The target is the mitochondrial J-type co-chaperone jac1.

Target sequence: FHSSSCQSEAKNFYKQFEGDISDPPPKGPFDIDLGALKSSYLRKMKTLHPDVAQGKDAALAQRDSAELSKAYNTLKAPLTRAEYILQLQGINPVSEDISNSDPEFLMEIMDVHENISASRDSPEKLLQLSQENQGRKVQEINEIRKAMESSNWDSALLYVNRLRYWNTIDKILHDL

Starting nanobody, numbered sequentially along the chain: EVQLVESGGGLVQPGGSLTLSCAASGFTFSSNHLAWYRQAPGKKRELVAGITSGGSTVYMDSVKGRFTISRDNAKNSVYLQMNSLRAEDTAVYYCATRTWGSYTYMDVWGQGTLVTVSS

Backbone model:
């Protein structure tokens, strides 16, 4: 069986960095060597930049550099990487909101929002909330790694949805 | 030290009511969210109801409309009013809280109080 997204040369972001990073789960690990990914991105971008392109291929180089940038930005972050891997498996990464079926998670989300609101005038408390949220993100990323490396795609989707909530919380705390 | 002490469990007939109480000490109660969990024999511990520091509440689906969680910050207490009790509500009920700065959602637990619903 094939996913149509797995057959698309332009849409397989891992193939943009073939030879420099491992295959995605289930064949390879969820984690990416981010140094290797960044080095590969910068080297390939250098040859595709419009200023160094020759002749009539400048427009093609600009399109290819945009595609490479999209692949890099997707793979470098755990949430977008995980969403992309789910897409490769034919799974919609934005499925039904699981907070409505998990009251414990819903309560945790509500408590964090209330604590942020109550702490708006305290930089020390806001820093502590941000540190707590980083811990939550690490926990979800660990569960995503476990699920994907054991091909437990239902569990992977669950923890991707949870991580998405914590990333939203991060943005709220950063923008304060 | 942070302590949670549950009380109010007992034997009750189906359709009956119980009120569980949880007395808290050793922390700033008004800044903590609290929850009631339960564990039936051979089952995983599950959230029953929770109340945030700001008073927002959540309930598991099977208890909505029958159970009410509340808190009294002056008495450092949280309560679970259980109405229309059913046999499947039989479990040990635990009070739990998340302390400030913890990455673990619930990191302090009481010893539990047994609720038995039997005809």
């Amino acid at each position: 069986f094939h996913s149509s997204s797995c057959q698309s040369e332009a849409k397989n972001f891992y193939k943009q960095f073939e030879g420099d990073i491992s295959d995605p789960p289930p064949k390879g690990p969820f984690d990416i060597d981010l140094g290797a990914l960044k080095s590969s991105y910068l080297r390939k971008m250098k040859t595709l930049h419009p200023d160094v392109a020759q002749g009539k291929d400048a427009a093609l180089a600009q399109r290819d550099s945009a595609e490479l940038s999209k692949a890099y930005n997707t793979l470098k972050a755990p949430l977008t990487r995980a969403e992309y891997i789910l897409q490769l498996q034919g799974i919609n990464p934005v499925s039904e909101d699981i907070s409505n079926s998990d009251p414990e998670f819903l309560m945790e989300i509500m408590d964090v929002h209330e604590n942020i609101s109550a702490s708006r005038d305290s930089p020390e408390k806001l820093l502590q909330l941000s540190q707590e949220n980083q811990g939550r993100k690490v926990q979800e990323i660990n569960e995503i790694r476990k699920a994907m490396e054991s091909s437990n795609w239902d569990s992977a989707l669950l923890y991707v949805n949870r991580l998405r909530y914590w990333n939203t919380i991060d943005k709220i705390l950063h923008d304060l | 030290e942070v302590q949670l002490v549950e009380s109010g469990g007992g034997l009750v007939q189906p359709g009956g009511s119980l009120t569980l109480s949880c007395a808290a000490s050793g922390f700033t109660f008004s800044s903590n969210h609290l929850a009631w969990y339960r564990q039936a024999p051979g089952k995983k511990r599950e959230l029953v109801a929770g109340i945030t520091s700001g008073g927002s509440t959540v309930y598991m689906d099977s208890v909505k409309g029958r159970f009410t969680i509340s808190r009294d910050n002056a008495k450092n207490s949280v309560y679970l009013q259980m109405n229309s009790l059913r046999a499947e509500d039989t479990a040990v009920y635990y009070c739990a809280t998340r302390t400030w700065g913890s990455y673990t959602y619930m990191d302090v637990w009481g010893q539990g109080t047994l609720v038995t619903v039997s005809s």

All structures and effects described here come from comparing computed predictions, and none has been measured.

## Variant 1: W100L

The CDR3 mutation W100L leaves predicted binding essentially unchanged. Tryptophan and leucine alike only graze the target's Gln128 and Glu132, so the large ring probably contributes little in this pose. The starting nanobody remains the running best.

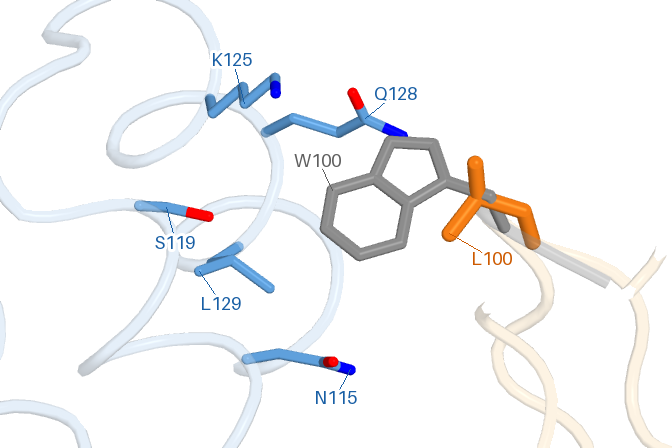
W100L, with the old side chain in gray, the new one in orange, and target residues including Gln128 and Leu129 in blue. Only one of the repeated predictions is pictured each time, with dashes for its possible hydrogen bonds; a bond that most other predictions lack is treated as absent in the text.

## Variant 2: H33T

With H33T in CDR1, the nanobody is predicted to bind more tightly. His33 lies against the target's Met107 and Asp111 and hydrogen-bonds to the latter. Threonine keeps that bond and the methionine contact, while the binder's Ala35, Val58 and Tyr103 newly reach the target's Met107, Pro103 and Arg136, respectively. The smaller side chain may let the surfaces settle closer together. This variant becomes the running best.

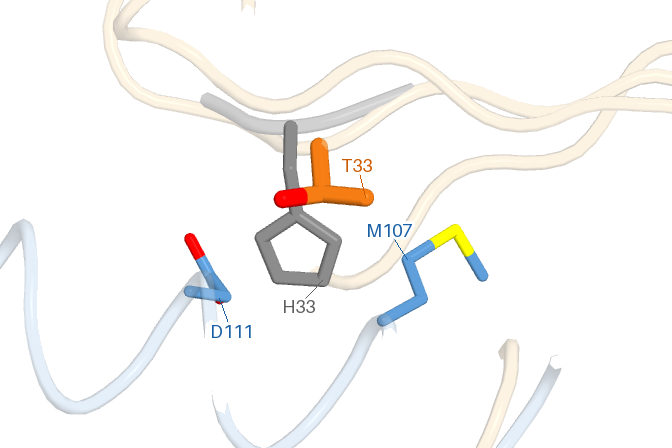
H33T beside the target's Met107 and Asp111.

## Variant 3: N32R

The predicted effect of N32R, also in CDR1, is neutral. Neither asparagine nor arginine makes a lasting contact with the target, so the added charge apparently finds no partner. The mutation is not retained.

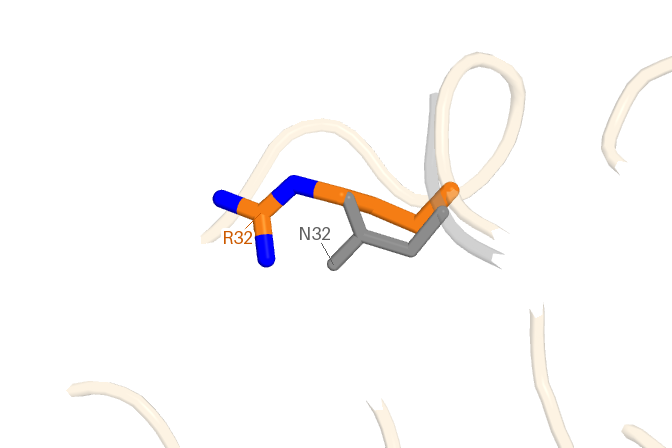
N32R, with no target residue near enough to be drawn.

## Variant 4: D107H

D107H in CDR3 is slightly disfavored by the calculation. Unlike the aspartate it replaces, the binder's His107 engages the target, through a hydrogen bond to Glu104. However, the binder's Arg98 loses its salt bridge to target Asp111, and its Ala35 leaves target Met107. These losses may outweigh the gains, and the aspartate stays.

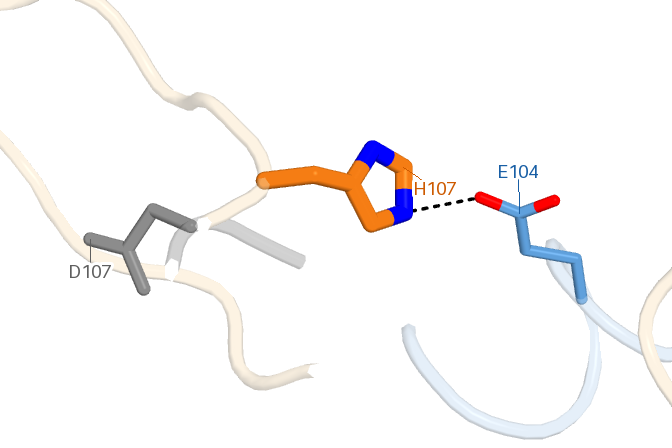
D107H beside the target's Glu104.

## Variant 5: T99V and S102K

Pairing T99V with S102K in CDR3 leaves the modelled interaction about as strong as before. Position 99 has no stable target contact in either form, while the longer Lys102 reaches the target's Gln131. Elsewhere the binder loses packing against target Pro103, Glu104 and Met107, which may cancel any benefit. The running best still carries H33T alone.

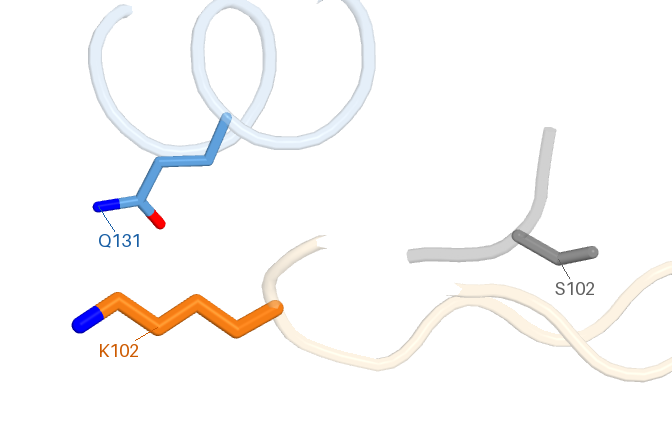
S102K near the target's Gln131, with the old binder superimposed on the new pose.

## Variant 6: T33H and G54K

The reversion T33H, combined with G54K in CDR2, is predicted to diminish binding. His33 resumes its earlier contacts, but the backbone hydrogen bond from Gly54 to the target's Glu114 gives way to simple packing by lysine, with no salt bridge despite the opposite charges. The pose shifts, and the binder's Thr52 loses contact with target Met110. Glycine may suit this turn better, although giving up Thr33 could itself explain the decline. Both mutations are discarded.

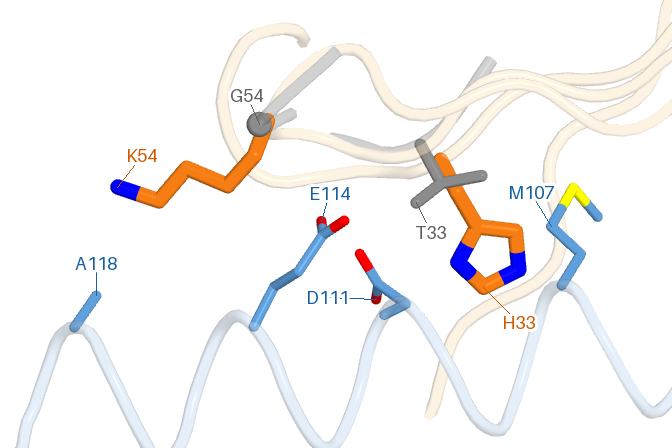
T33H and G54K with the target's Met107, Asp111, Glu114 and Ala118.

## Variant 7: N32Y, T33W and G101S

With N32Y and T33W in CDR1 and G101S in CDR3, the modelled interaction gets slightly stronger. Trp33 gives up threonine's hydrogen bond but lays its broad ring against the target's Met107 and Asp111. Neither Tyr32 nor Ser101 holds a contact, and the backbone bond from Gly101 to target Glu132 disappears. In the shifted pose, the binder's Ser53 hydrogen-bonds to target Asp111 and its Trp100 meets target Gly135. These gains plausibly offset the lost bonds, though no single mutation can be credited. All three enter the running best.

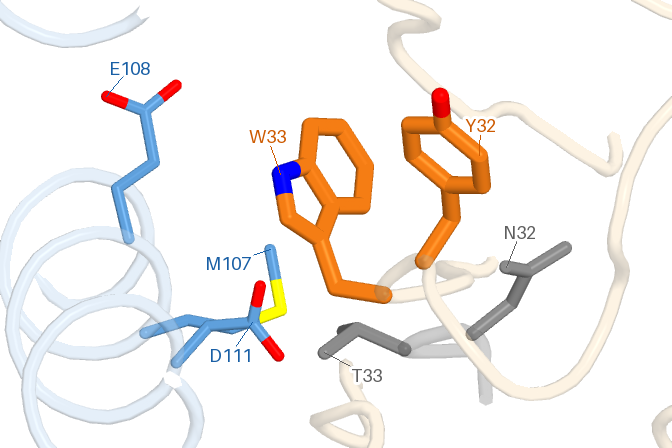
T33W and N32Y with the target's Met107, Glu108 and Asp111.

## Variant 8: T52I and R98H

The variant carrying T52I in CDR2 and R98H in CDR3 is predicted to bind far more weakly. Isoleucine covers much the same surface as Thr52 but lacks the hydroxyl that bonds to the target's Glu114. Neighboring hydrogen bonds also vanish, from the binder's Ser53 and Gly54 to target Asn115 and Glu114. His98 bonds to target Glu104, whereas arginine only brushes Glu108. Disruption of the polar CDR2 network is a likely cause, although the two mutations are not separated. Neither is kept.

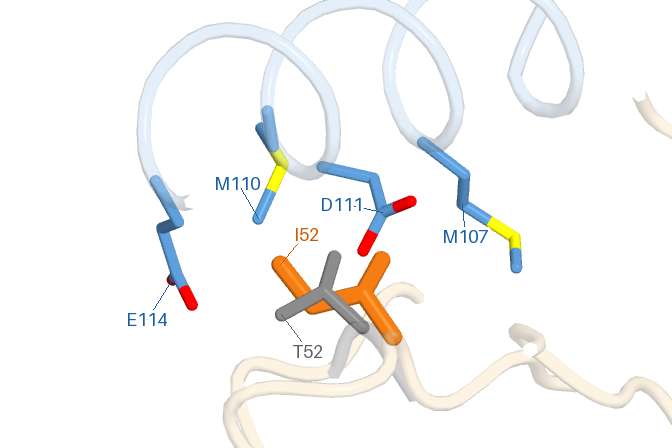
T52I among the target's Met107, Met110, Asp111 and Glu114.

## Variant 9: Y32N, W33Y and S101G

W33Y, together with the reversions Y32N and S101G, has a negative predicted effect. Tyr33 touches the target's Met107 and Asp111 as tryptophan does, and positions 32 and 101 remain without stable contacts. The binder's Trp100 and Tyr103, however, part from target Gly135 and Gln131. An aromatic ring at position 33 therefore seems insufficient by itself to preserve the placement of CDR3. Variant 7 remains the running best.

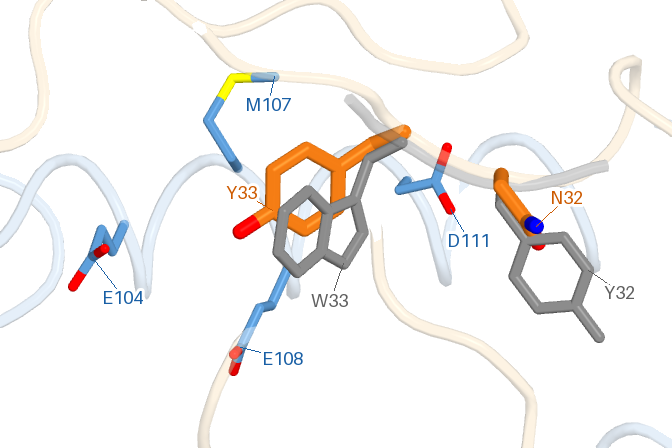
W33Y and Y32N with the target's Glu104, Met107, Glu108 and Asp111.

## Variant 10: T99V and S102K

Applied to the current running best, T99V and S102K are predicted to boost binding. Val99 again has no lasting target contact. Lys102, replacing a serine that also has none, rests against the target's Gln131 and now forms a main-chain hydrogen bond with the backbone of Glu132. Because the same pair is neutral in variant 5, its value appears to depend on positions 32, 33 and 101, perhaps through how they orient the loop. Both mutations are carried forward.

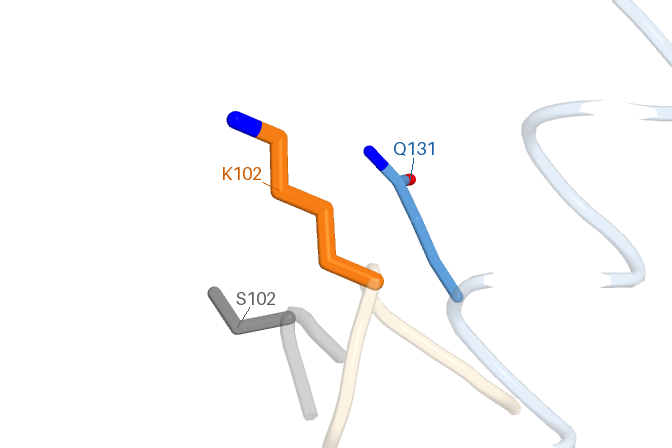
S102K beside the target's Gln131.

## Variant 11: S31R and R98Y

S31R in CDR1 and R98Y in CDR3 together make no appreciable difference to predicted binding. Where Ser31 just reaches the target's Asn115, Arg31 forms a salt bridge with target Glu132. Meanwhile, Tyr98 forfeits the bridge that Arg98 now makes to target Glu108. One ion pair may simply compensate for the other, and the running best is unchanged.

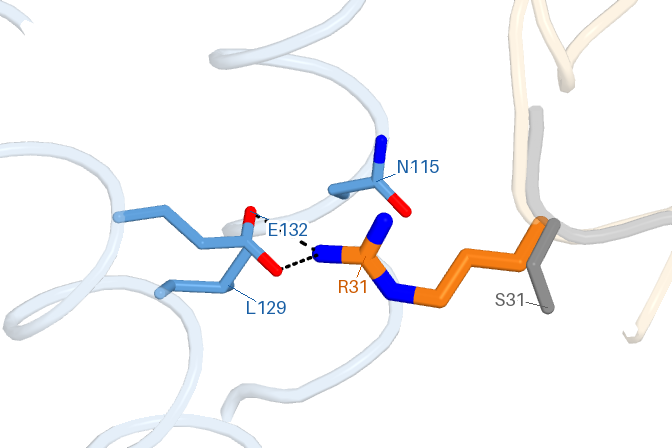
S31R with the target's Asn115, Leu129 and Glu132.

## Variant 12: L34M and A35S

The calculation is indifferent to L34M and A35S in CDR1. Position 34 only skims the target's Met107 with either side chain, and the more polar Ser35 loosens alanine's contact with that methionine. This small contact thus seems dispensable here. Neither mutation is adopted.

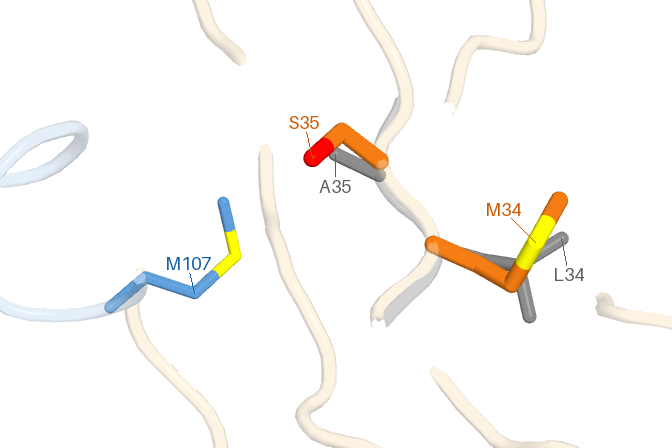
A35S and L34M near the target's Met107.

## Variant 13: S31R and R98K

When S31R is paired with R98K, the modelled interaction gets slightly weaker. Arg31 again bridges to the target's Glu132, and Lys98 pairs with target Glu104 as well as Glu108. Yet the binder's Lys102 loses its backbone bond to Glu132, and its Tyr37 and Tyr103 lose packing against target Glu104 and Gln131. The extra salt bridges apparently do not repay the poorer fit, and the variant is set aside.

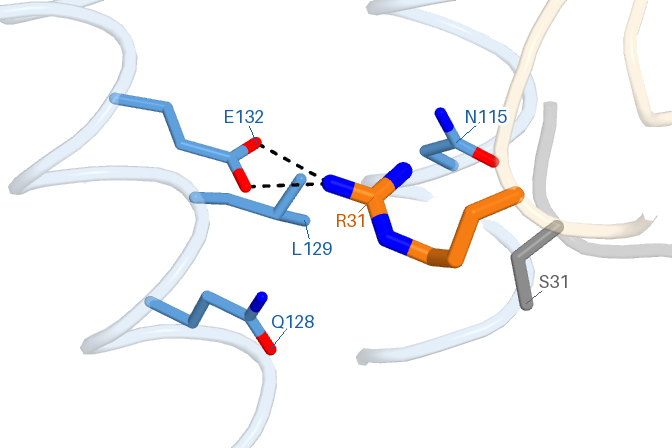
S31R with the target's Asn115, Gln128, Leu129 and Glu132.

## Variant 14: S31R, T97K and K102P

Combining S31R with the CDR3 mutations T97K and K102P is strongly disfavored by the calculation. Arg31 makes a backbone hydrogen bond to the target's Asn115, and position 97 stays without a stable contact. Pro102 still touches target Gln131, but the backbone bond moves from Glu132 to Gly135. The binder's Tyr103 leaves target Gln131 and Gln134, and its Arg98 loses the bridge to Glu108. Proline, which is rigid and lacks an amide hydrogen, may reshape the loop, as may the longer Lys97. None of the three is retained.

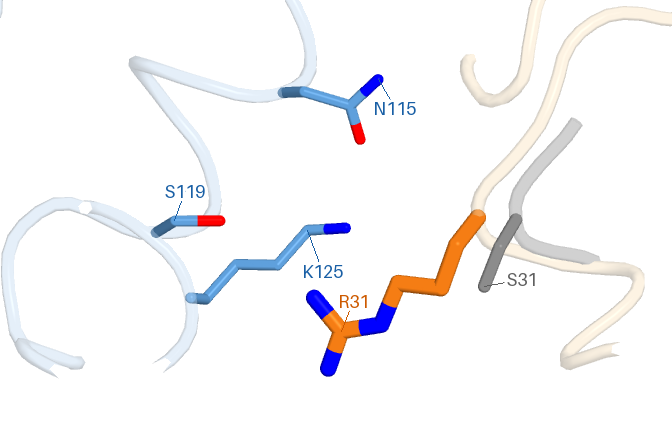
S31R with the target's Asn115, Ser119 and Lys125.

## The resulting design and the preferences of jac1

The best design overall is variant 10, which differs from the start by N32Y, H33W, T99V, G101S and S102K. It is predicted to bind far more tightly than the starting nanobody, with moderate confidence in the modelled interface.

Final sequence: EVQLVESGGGLVQPGGSLTLSCAASGFTFSSYWLAWYRQAPGKKRELVAGITSGGSTVYMDSVKGRFTISRDNAKNSVYLQMNSLRAEDTAVYYCATRVWSKYTYMDVWGQGTLVTVSS

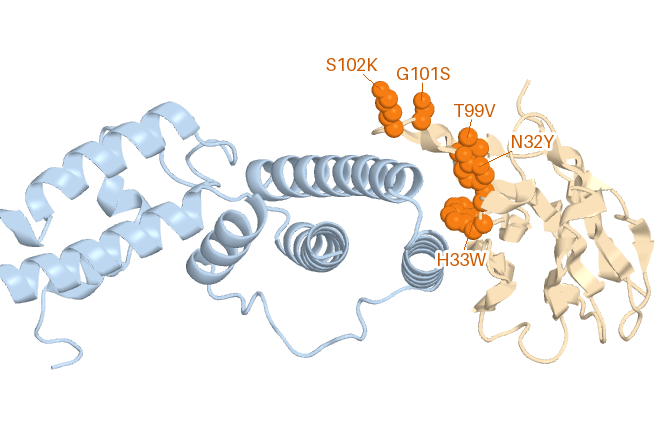
The final complex, with the target in pale blue, the binder in pale orange and the side chains that differ from the start as orange spheres.

The predictions favor a binder that covers the helical surface around the target's Met107 and Met110 while hydrogen-bonding to the surrounding acidic residues. The binder's Trp33, Ala35 and Val58 supply nonpolar contact with Met107, and its framework residues Tyr37 and Leu47 meet target Glu104. Position 33 is served well by threonine, or by tryptophan in company with Tyr32 and Ser101. In CDR2, the favored design keeps small residues that bond through hydroxyl or backbone groups: Thr52, Gly54 and Ser56 engage target Glu114, and Ser53 engages Asp111 and Asn115.

In CDR3, the predictions favor a loop lying along the target from Gln131 to Gln139, with aromatic Trp100, Tyr103 and Tyr105 and a backbone bond from Lys102. The largest predicted losses accompany combinations that remove the hydroxyl at position 52 or place proline at 102, so these are best avoided. Although the site is acidic, adding positive charge or salt bridges brings no reliable predicted gain, and preserving the fit of the loops appears to matter more.